Side-chain substitutions in a minibinder against a thioesterase superfamily protein

The target was a thioesterase superfamily protein from the Terrabacteria group: MQFFKTLLRVRHYEMDALGHVNNAVYQNYLEQAAIEHSEHLGLSLDVYKESGGVFVMRRVEIDYLRPAVAGDTLEVTTWLREIRGTRCFRLYEIRKQNQDELLVTAEAMWVWVDAKTMRPRPIPTMMLDKFSAIINSSVSTN

The starting design was an 83-residue minibinder: GAELVAAFGDRLERHGYRYRLRRRPDWDDDPPVIIALVYQPRPDSDDPNVFEPSLAVTVDLGDDVAEAQARALREALRQLGLL

In silico complex, binder last:
Amino acid sequence: MQFFKTLLRVRHYEMDALGHVNNAVYQNYLEQAAIEHSEHLGLSLDVYKESGGVFVMRRVEIDYLRPAVAGDTLEVTTWLREIRGTRCFRLYEIRKQNQDELLVTAEAMWVWVDAKTMRPRPIPTMMLDKFSAIINSSVSTN
Amino acid sequence: GAELVAAFGDRLERHGYRYRLRRRPDWDDDPPVIIALVYQPRPDSDDPNVFEPSLAVTVDLGDDVAEAQARALREALRQLGLL
Repeated sequence: MQFFKTLLRVRHYEMDALGHVNNAVYQNYLEQAAIEHSEHLGLSLDVYKESGGVFVMRRVEIDYLRPAVAGDTLEVTTWLREIRGTRCFRLYEIRKQNQDELLVTAEAMWVWVDAKTMRPRPIPTMMLDKFSAIINSSVSTN
Repeated sequence: GAELVAAFGDRLERHGYRYRLRRRPDWDDDPPVIIALVYQPRPDSDDPNVFEPSLAVTVDLGDDVAEAQARALREALRQLGLL
């Protein structure tokens, strides 16, 4: 299992009236982290466009455990737990940089769709193989 | 059963890991699963209480939650070389 980490700094305009990151903004962080993880694997948005498809987030569950504020540096950790057929299941954990306390956890189901029709299509074999390899990768031994 | 979950969880913790067990319900036609998340001390931190994800194991829920939890933790231990 391979975990991907990325950093982001919360911007002032992302605050709600209570001075905390608006809950809706966290979905933007999840999408960006997924894009960056795919880019790390050589699967950019241009590669998706050339294949005629795109991943769309079909369903997401987000648990908001603790707030973040403007100026915080957040660490988004994301990984794939399963990919099959048209679907990919991605997990997330968000912390402040170098802190143990979870701010947000999330689970998302992504669907590969034809970019023109928006209908589900099987994930291309090349992408399926790449994602399956990182799901099945060995952990370091003691 | 619940005794195996405790035994396998204790073994992870004795070796410096932390873990969480999650139950994911059905999403559309996907069967429910148990996910074991295993955390290790962050290698780039001086604070011994800061952890990061190290391993995740997914198993089918089946008919018995505790049995599925034990299967997930056993597989986590196996992948870490602790069985």

Every structure and binding outcome here was predicted by computation, and none was measured in an experiment.

The site lay mostly along the target's strands. The binder's Leu37 and Ala56 rested against target Trp79, its Tyr39 hydrogen-bonded to Glu93, and its Trp27 nestled among residues including Phe89 and Met109. Salt bridges joined binder Asp28 to target Arg87, Asp30 to Arg84 and Arg87, Arg18 to Asp100, Arg42 to Glu75, and Glu52 to Lys5. Each variant was built on the best design so far, the baseline, and compared with it.

For Leu37His with Arg42Tyr, the predicted change in binding was a large decrease. Leu37, on the binder's second strand, had covered target Trp79, while Arg42, in a loop, had paired with Glu75. The variant could not be placed reliably on the target. A polar ring at a hydrophobic contact, the loss of a charge pair, or both may have been responsible.

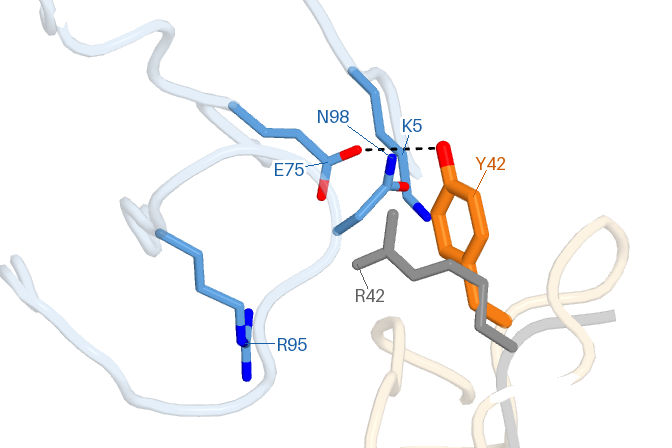
Arg42Tyr, with the old side chain gray, the new one orange, and target Lys5, Glu75, Arg95 and Asn98 blue. Each close-up shows one of several predicted models, with close polar atoms joined by dashes; a bond that most other predictions lack is treated as absent in the text.

The Leu82His variant roughly kept its predicted affinity. Neither side chain at this loop position near the binder's end held on to the target, although binder Leu80 picked up a contact with Val139. The starting design remained the baseline.

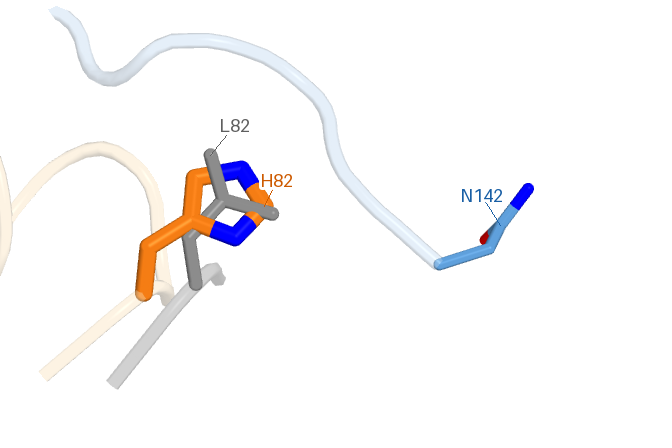
Leu82His, with target Asn142.

With Arg22Tyr, modelled binding was preserved. On the first strand, arginine had only grazed the target, whereas tyrosine hydrogen-bonded to Glu93 and lay against Thr105. Elsewhere, binder Arg24 gained a salt bridge to Glu61 while Arg18 lost its own to Asp100. Gains and losses may have cancelled, and the substitution was not kept.

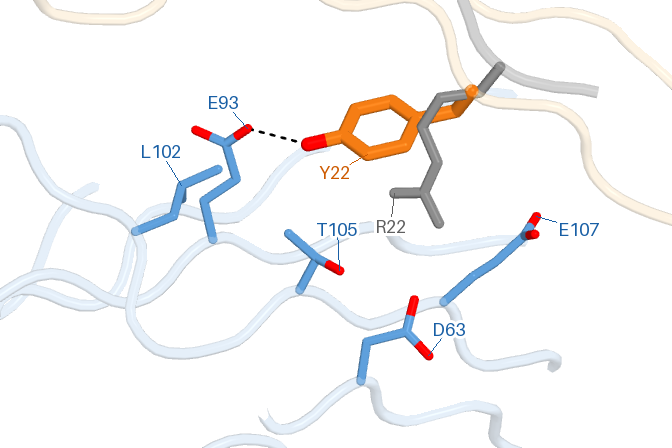
Arg22Tyr, with target Asp63, Glu93, Thr105 and Glu107.

When Tyr39Ser and Gln79Arg were applied, computed binding stayed flat. Serine on the second strand gave up tyrosine's hydrogen bond and packing with target Glu93. On the second helix, where glutamine had brushed target Val139, arginine bonded to the backbone of Ile135 and leaned on Asn136. One change perhaps offset the other, and neither went forward.

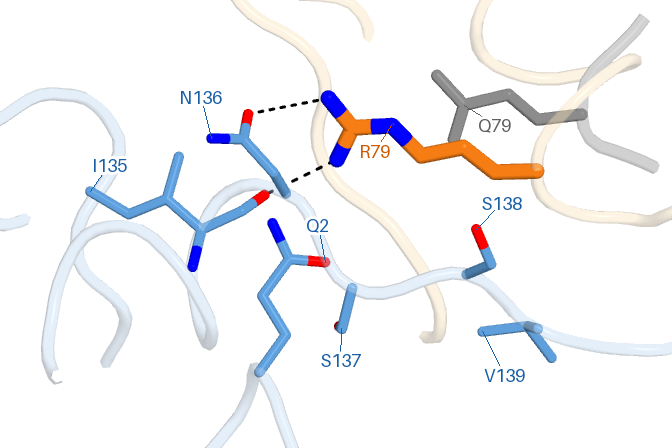
Gln79Arg, with target Ile135, Asn136 and Val139.

With Tyr17Glu and Leu82Phe, predicted binding deteriorated sharply against the baseline. Neither original loop residue had a lasting contact with the target, and the variant's placement was uncertain, so the contacts did not explain the loss.

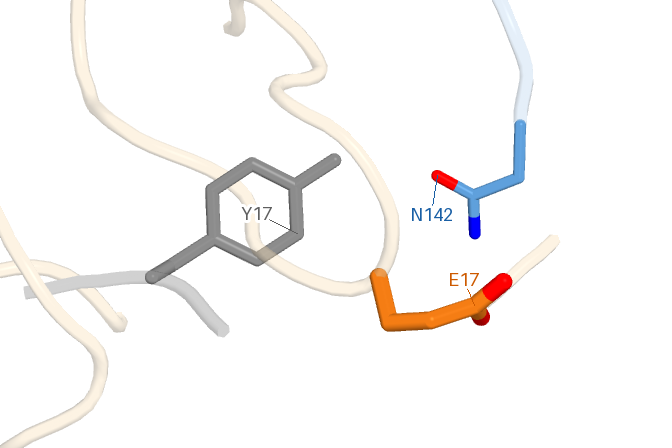
Tyr17Glu, with the variant laid onto the earlier design's pose and target Asn142 drawn.

Compared with the baseline, the binder carrying Phe51Glu and Thr58Ser showed a loss of predicted affinity. On the third strand, Phe51 had bonded through its backbone to target Asp100, and Thr58 had skimmed Arg81. No dependable arrangement emerged for the variant. Repulsion between the new glutamate and Asp100 was plausible, but the two substitutions were not separated.

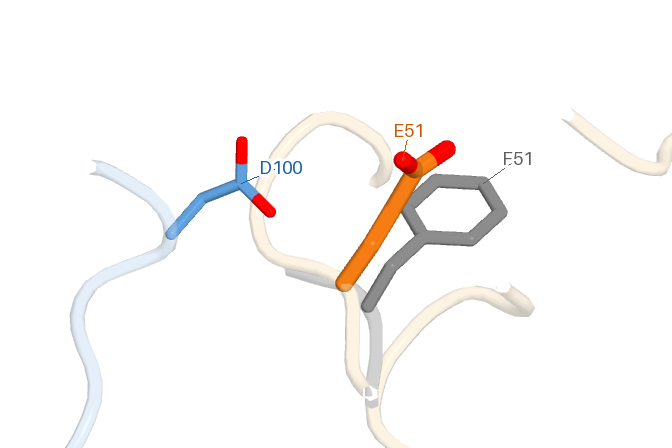
Phe51Glu, with target Asp100.

For Asp28Trp with Val50Glu, both in loops, the computed change in binding was a decrease. The first removed the acid that had paired with target Arg87. The second put an acid where valine had lightly touched the target loop bearing Asp100. Either could have spoiled the charge match, though the modelled complex was too uncertain to tell.

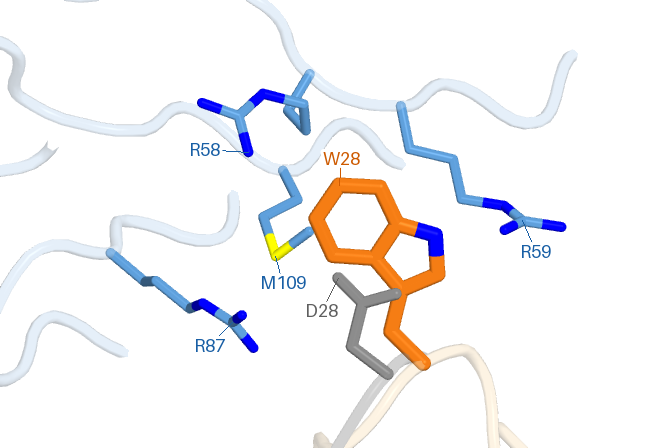
Asp28Trp, with target Arg58, Arg59, Arg87 and Met109.

The Phe51Tyr variant retained about the same expected affinity and was not adopted. The hydrogen bond to target Asp100 survived, presumably because it came from the binder's backbone and had no need of the added hydroxyl.

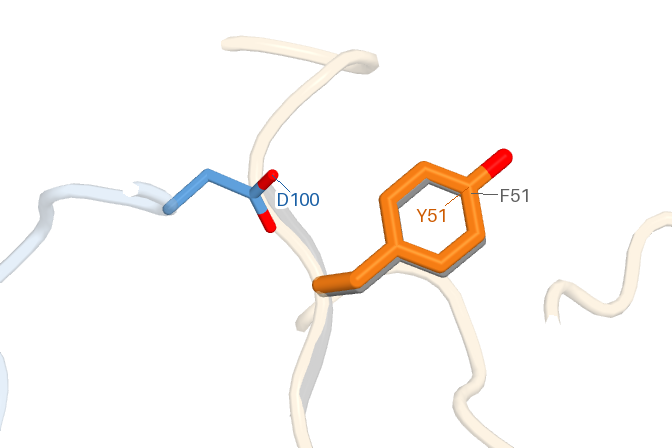
Phe51Tyr, with target Asp100.

Asp30Leu left predicted binding essentially preserved, and the baseline stood. This loop residue lost its salt bridges to target Arg84 and Arg87, but leucine sat against Arg84 and kept the contact with Phe89. Nonpolar packing may have substituted for charge pairing.

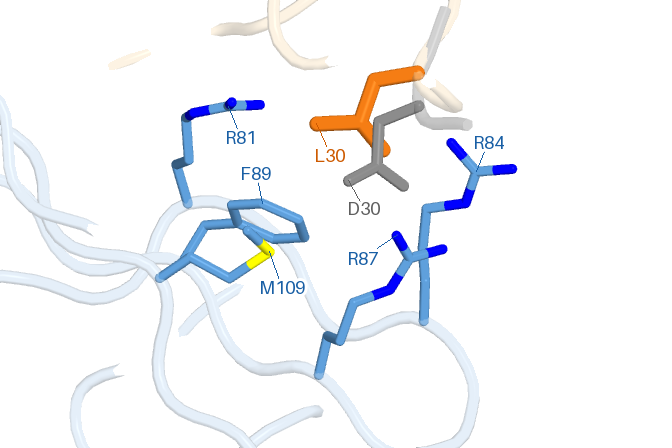
Asp30Leu, with target Arg84, Arg87 and Phe89.

When Arg22Asn was introduced, modelled binding stayed level, and arginine was retained. Its glancing contacts with target Asp63, Thr105 and Glu107 gave way to no consistent contact. Together with the tyrosine variant, this suggested that position 22 contributed little.

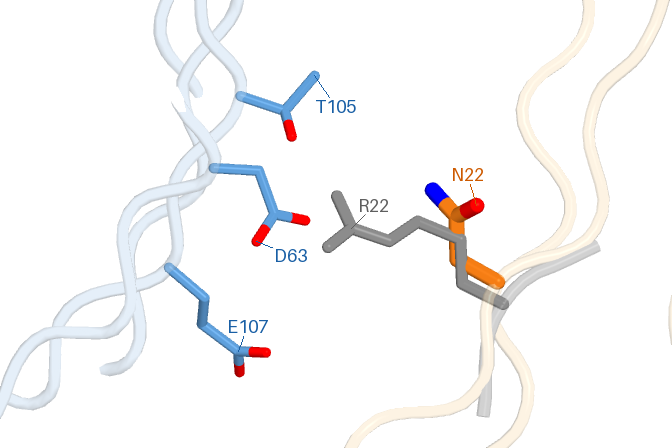
Arg22Asn, with target Asp63, Thr105 and Glu107.

With Phe51His and Ser54Val, both on the third strand, predicted binding improved over the baseline. Histidine kept the backbone bond to target Asp100. Valine, like serine, only brushed Phe3 and Val139, now along with Gln2 and Ser140. Nearby, the backbone of binder Ala56 gained a bond to Gln2, and binder Leu80 met Val139. Valine favors strands and may have steadied this one, but neither substitution could be credited alone. Both entered the baseline.

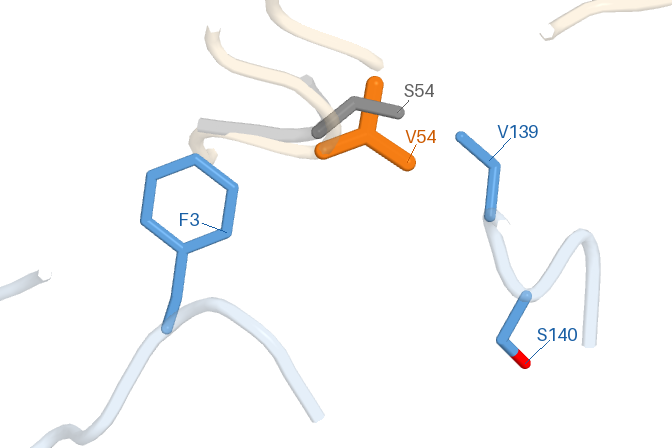
Ser54Val, with target Phe3, Val139 and Ser140.

Against that baseline, the binder carrying Ala56Ser showed a gain in predicted affinity. Alanine, also on the third strand, had touched target Phe3 and Trp79. Serine let go of Phe3 but kept the Trp79 packing and the backbone bond to Gln2, and added a hydrogen bond to Trp79. A small hydroxyl probably suited tryptophan, which offers a polar NH as well as a broad ring. Ser56 was carried forward.

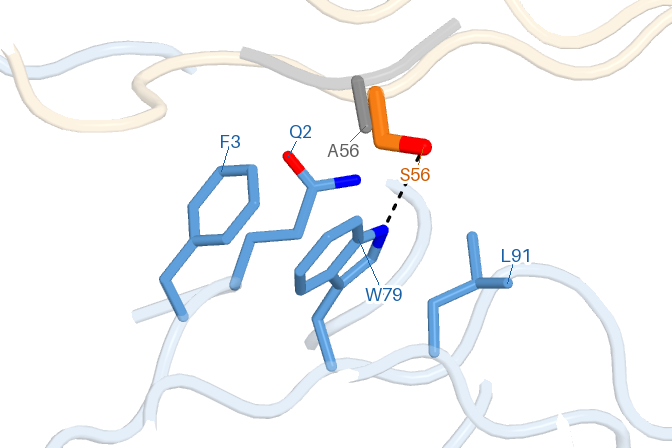
Ala56Ser, with target Gln2, Phe3, Trp79 and Leu91.

For Leu37Ile with Val50Ile, the computed change in binding was an increase. Ile37 stayed against target Trp79, while loop residue 50 shifted its packing from Asp100 to Asn98. Binder Arg20, Ser56 and Thr58 gained contacts with Leu102, Phe3 and Arg81 respectively, although Leu55 left Val139 and Ser56 lost its bond to Gln2. The pair may have seated the binder more snugly, and both joined the baseline.

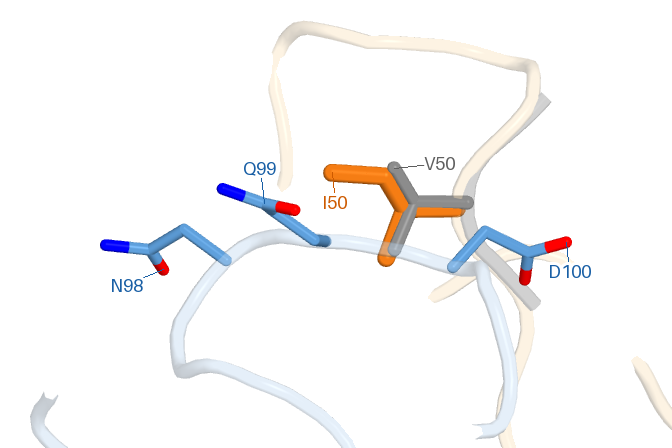
Val50Ile, with target Asn98, Gln99 and Asp100.

The variant with Asp30Glu and Pro31Arg kept much the same predicted affinity and was set aside. Glutamate reproduced aspartate's salt bridges to target Arg84 and Arg87. Next along the loop, where proline had hardly reached Arg84, arginine paired with Glu82 but brought its positive charge near Arg84, possibly cancelling the benefit.

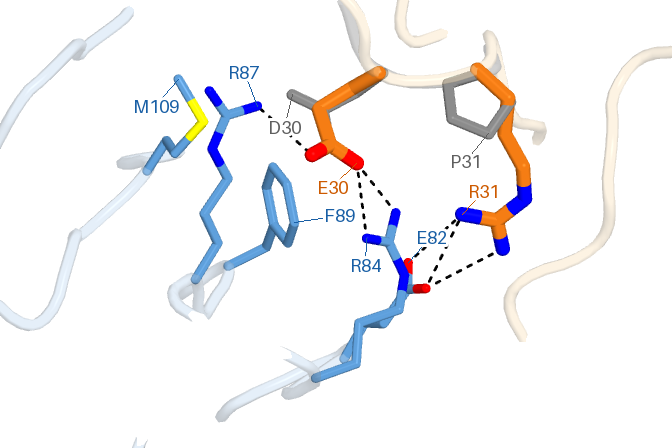
Asp30Glu and Pro31Arg, with target Glu82, Arg84, Arg87 and Phe89.

With Ser56Arg, modelled binding was greatly diminished. Arginine still lay against target Trp79, and it bonded to the backbones of target Leu80 and Ile135. However, serine's hydrogen bond to Trp79 and contact with Phe3 were gone, and a long cation now pressed against target Arg81. Its bulk and charge probably outweighed the new bonds, and serine stayed.

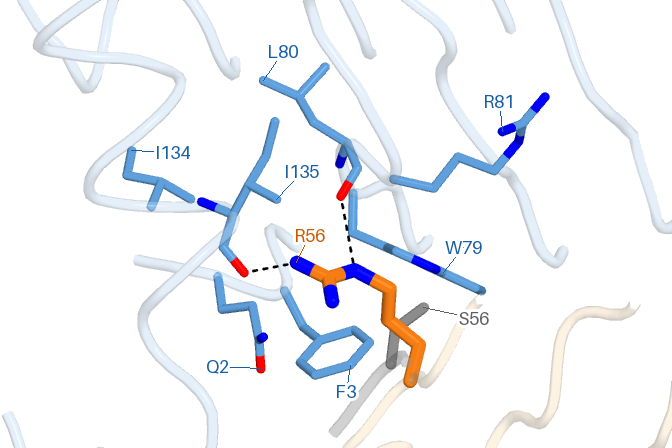
Ser56Arg, with target Phe3, Trp79, Leu80, Arg81 and Ile135.

With Gln40Ala, predicted binding held steady against the baseline. Neither residue at this second-strand position engaged the target consistently, which likely explained the tolerance. The substitution was not kept.

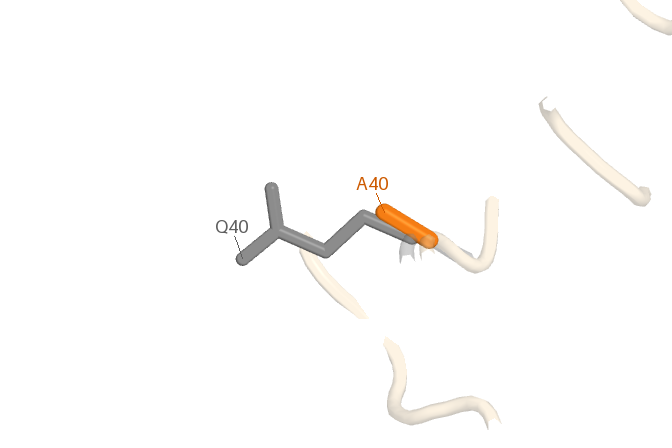
Gln40Ala, with no target residue close enough to be drawn.

The best design overall combined Leu37Ile, Val50Ile, Phe51His, Ser54Val and Ala56Ser, and was predicted to bind far better than the start: GAELVAAFGDRLERHGYRYRLRRRPDWDDDPPVIIAIVYQPRPDSDDPNIHEPVLSVTVDLGDDVAEAQARALREALRQLGLL

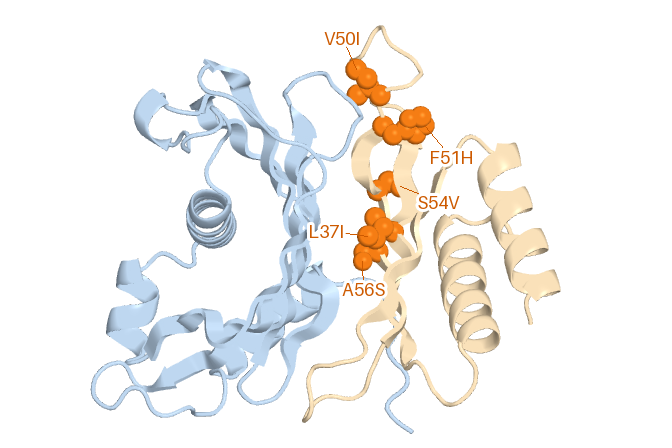
The whole final complex, with the target pale blue, the binder pale orange, and side chains that differ from the start as orange spheres.

So what did this target want from a binder? The predictions favored an aliphatic residue at binder position 37 and a small hydrogen-bonding one at 56, both against target Trp79. Ala56Ser was the only gain traced to a single substitution; Ile37 with Ile50, and His51 with Val54, were favored as pairs. Binder Trp27, Ile35 and Pro53 supplied further packing, and Arg18 and Glu52 supplied salt bridges, though none of these was varied. Position 30 accepted either acid or leucine, and Tyr39 was dispensable at least when Arg79 was present.

The clearest thing to avoid was arginine at 56. The predictions also disfavored the paired changes that put histidine at 37 while removing Arg42, placed glutamate at 50 or 51 near target Asp100, or combined Glu17 with Phe82. Extra contacts alone did not ensure better predicted binding, and the gains came from modest changes in size and shape along the existing interface.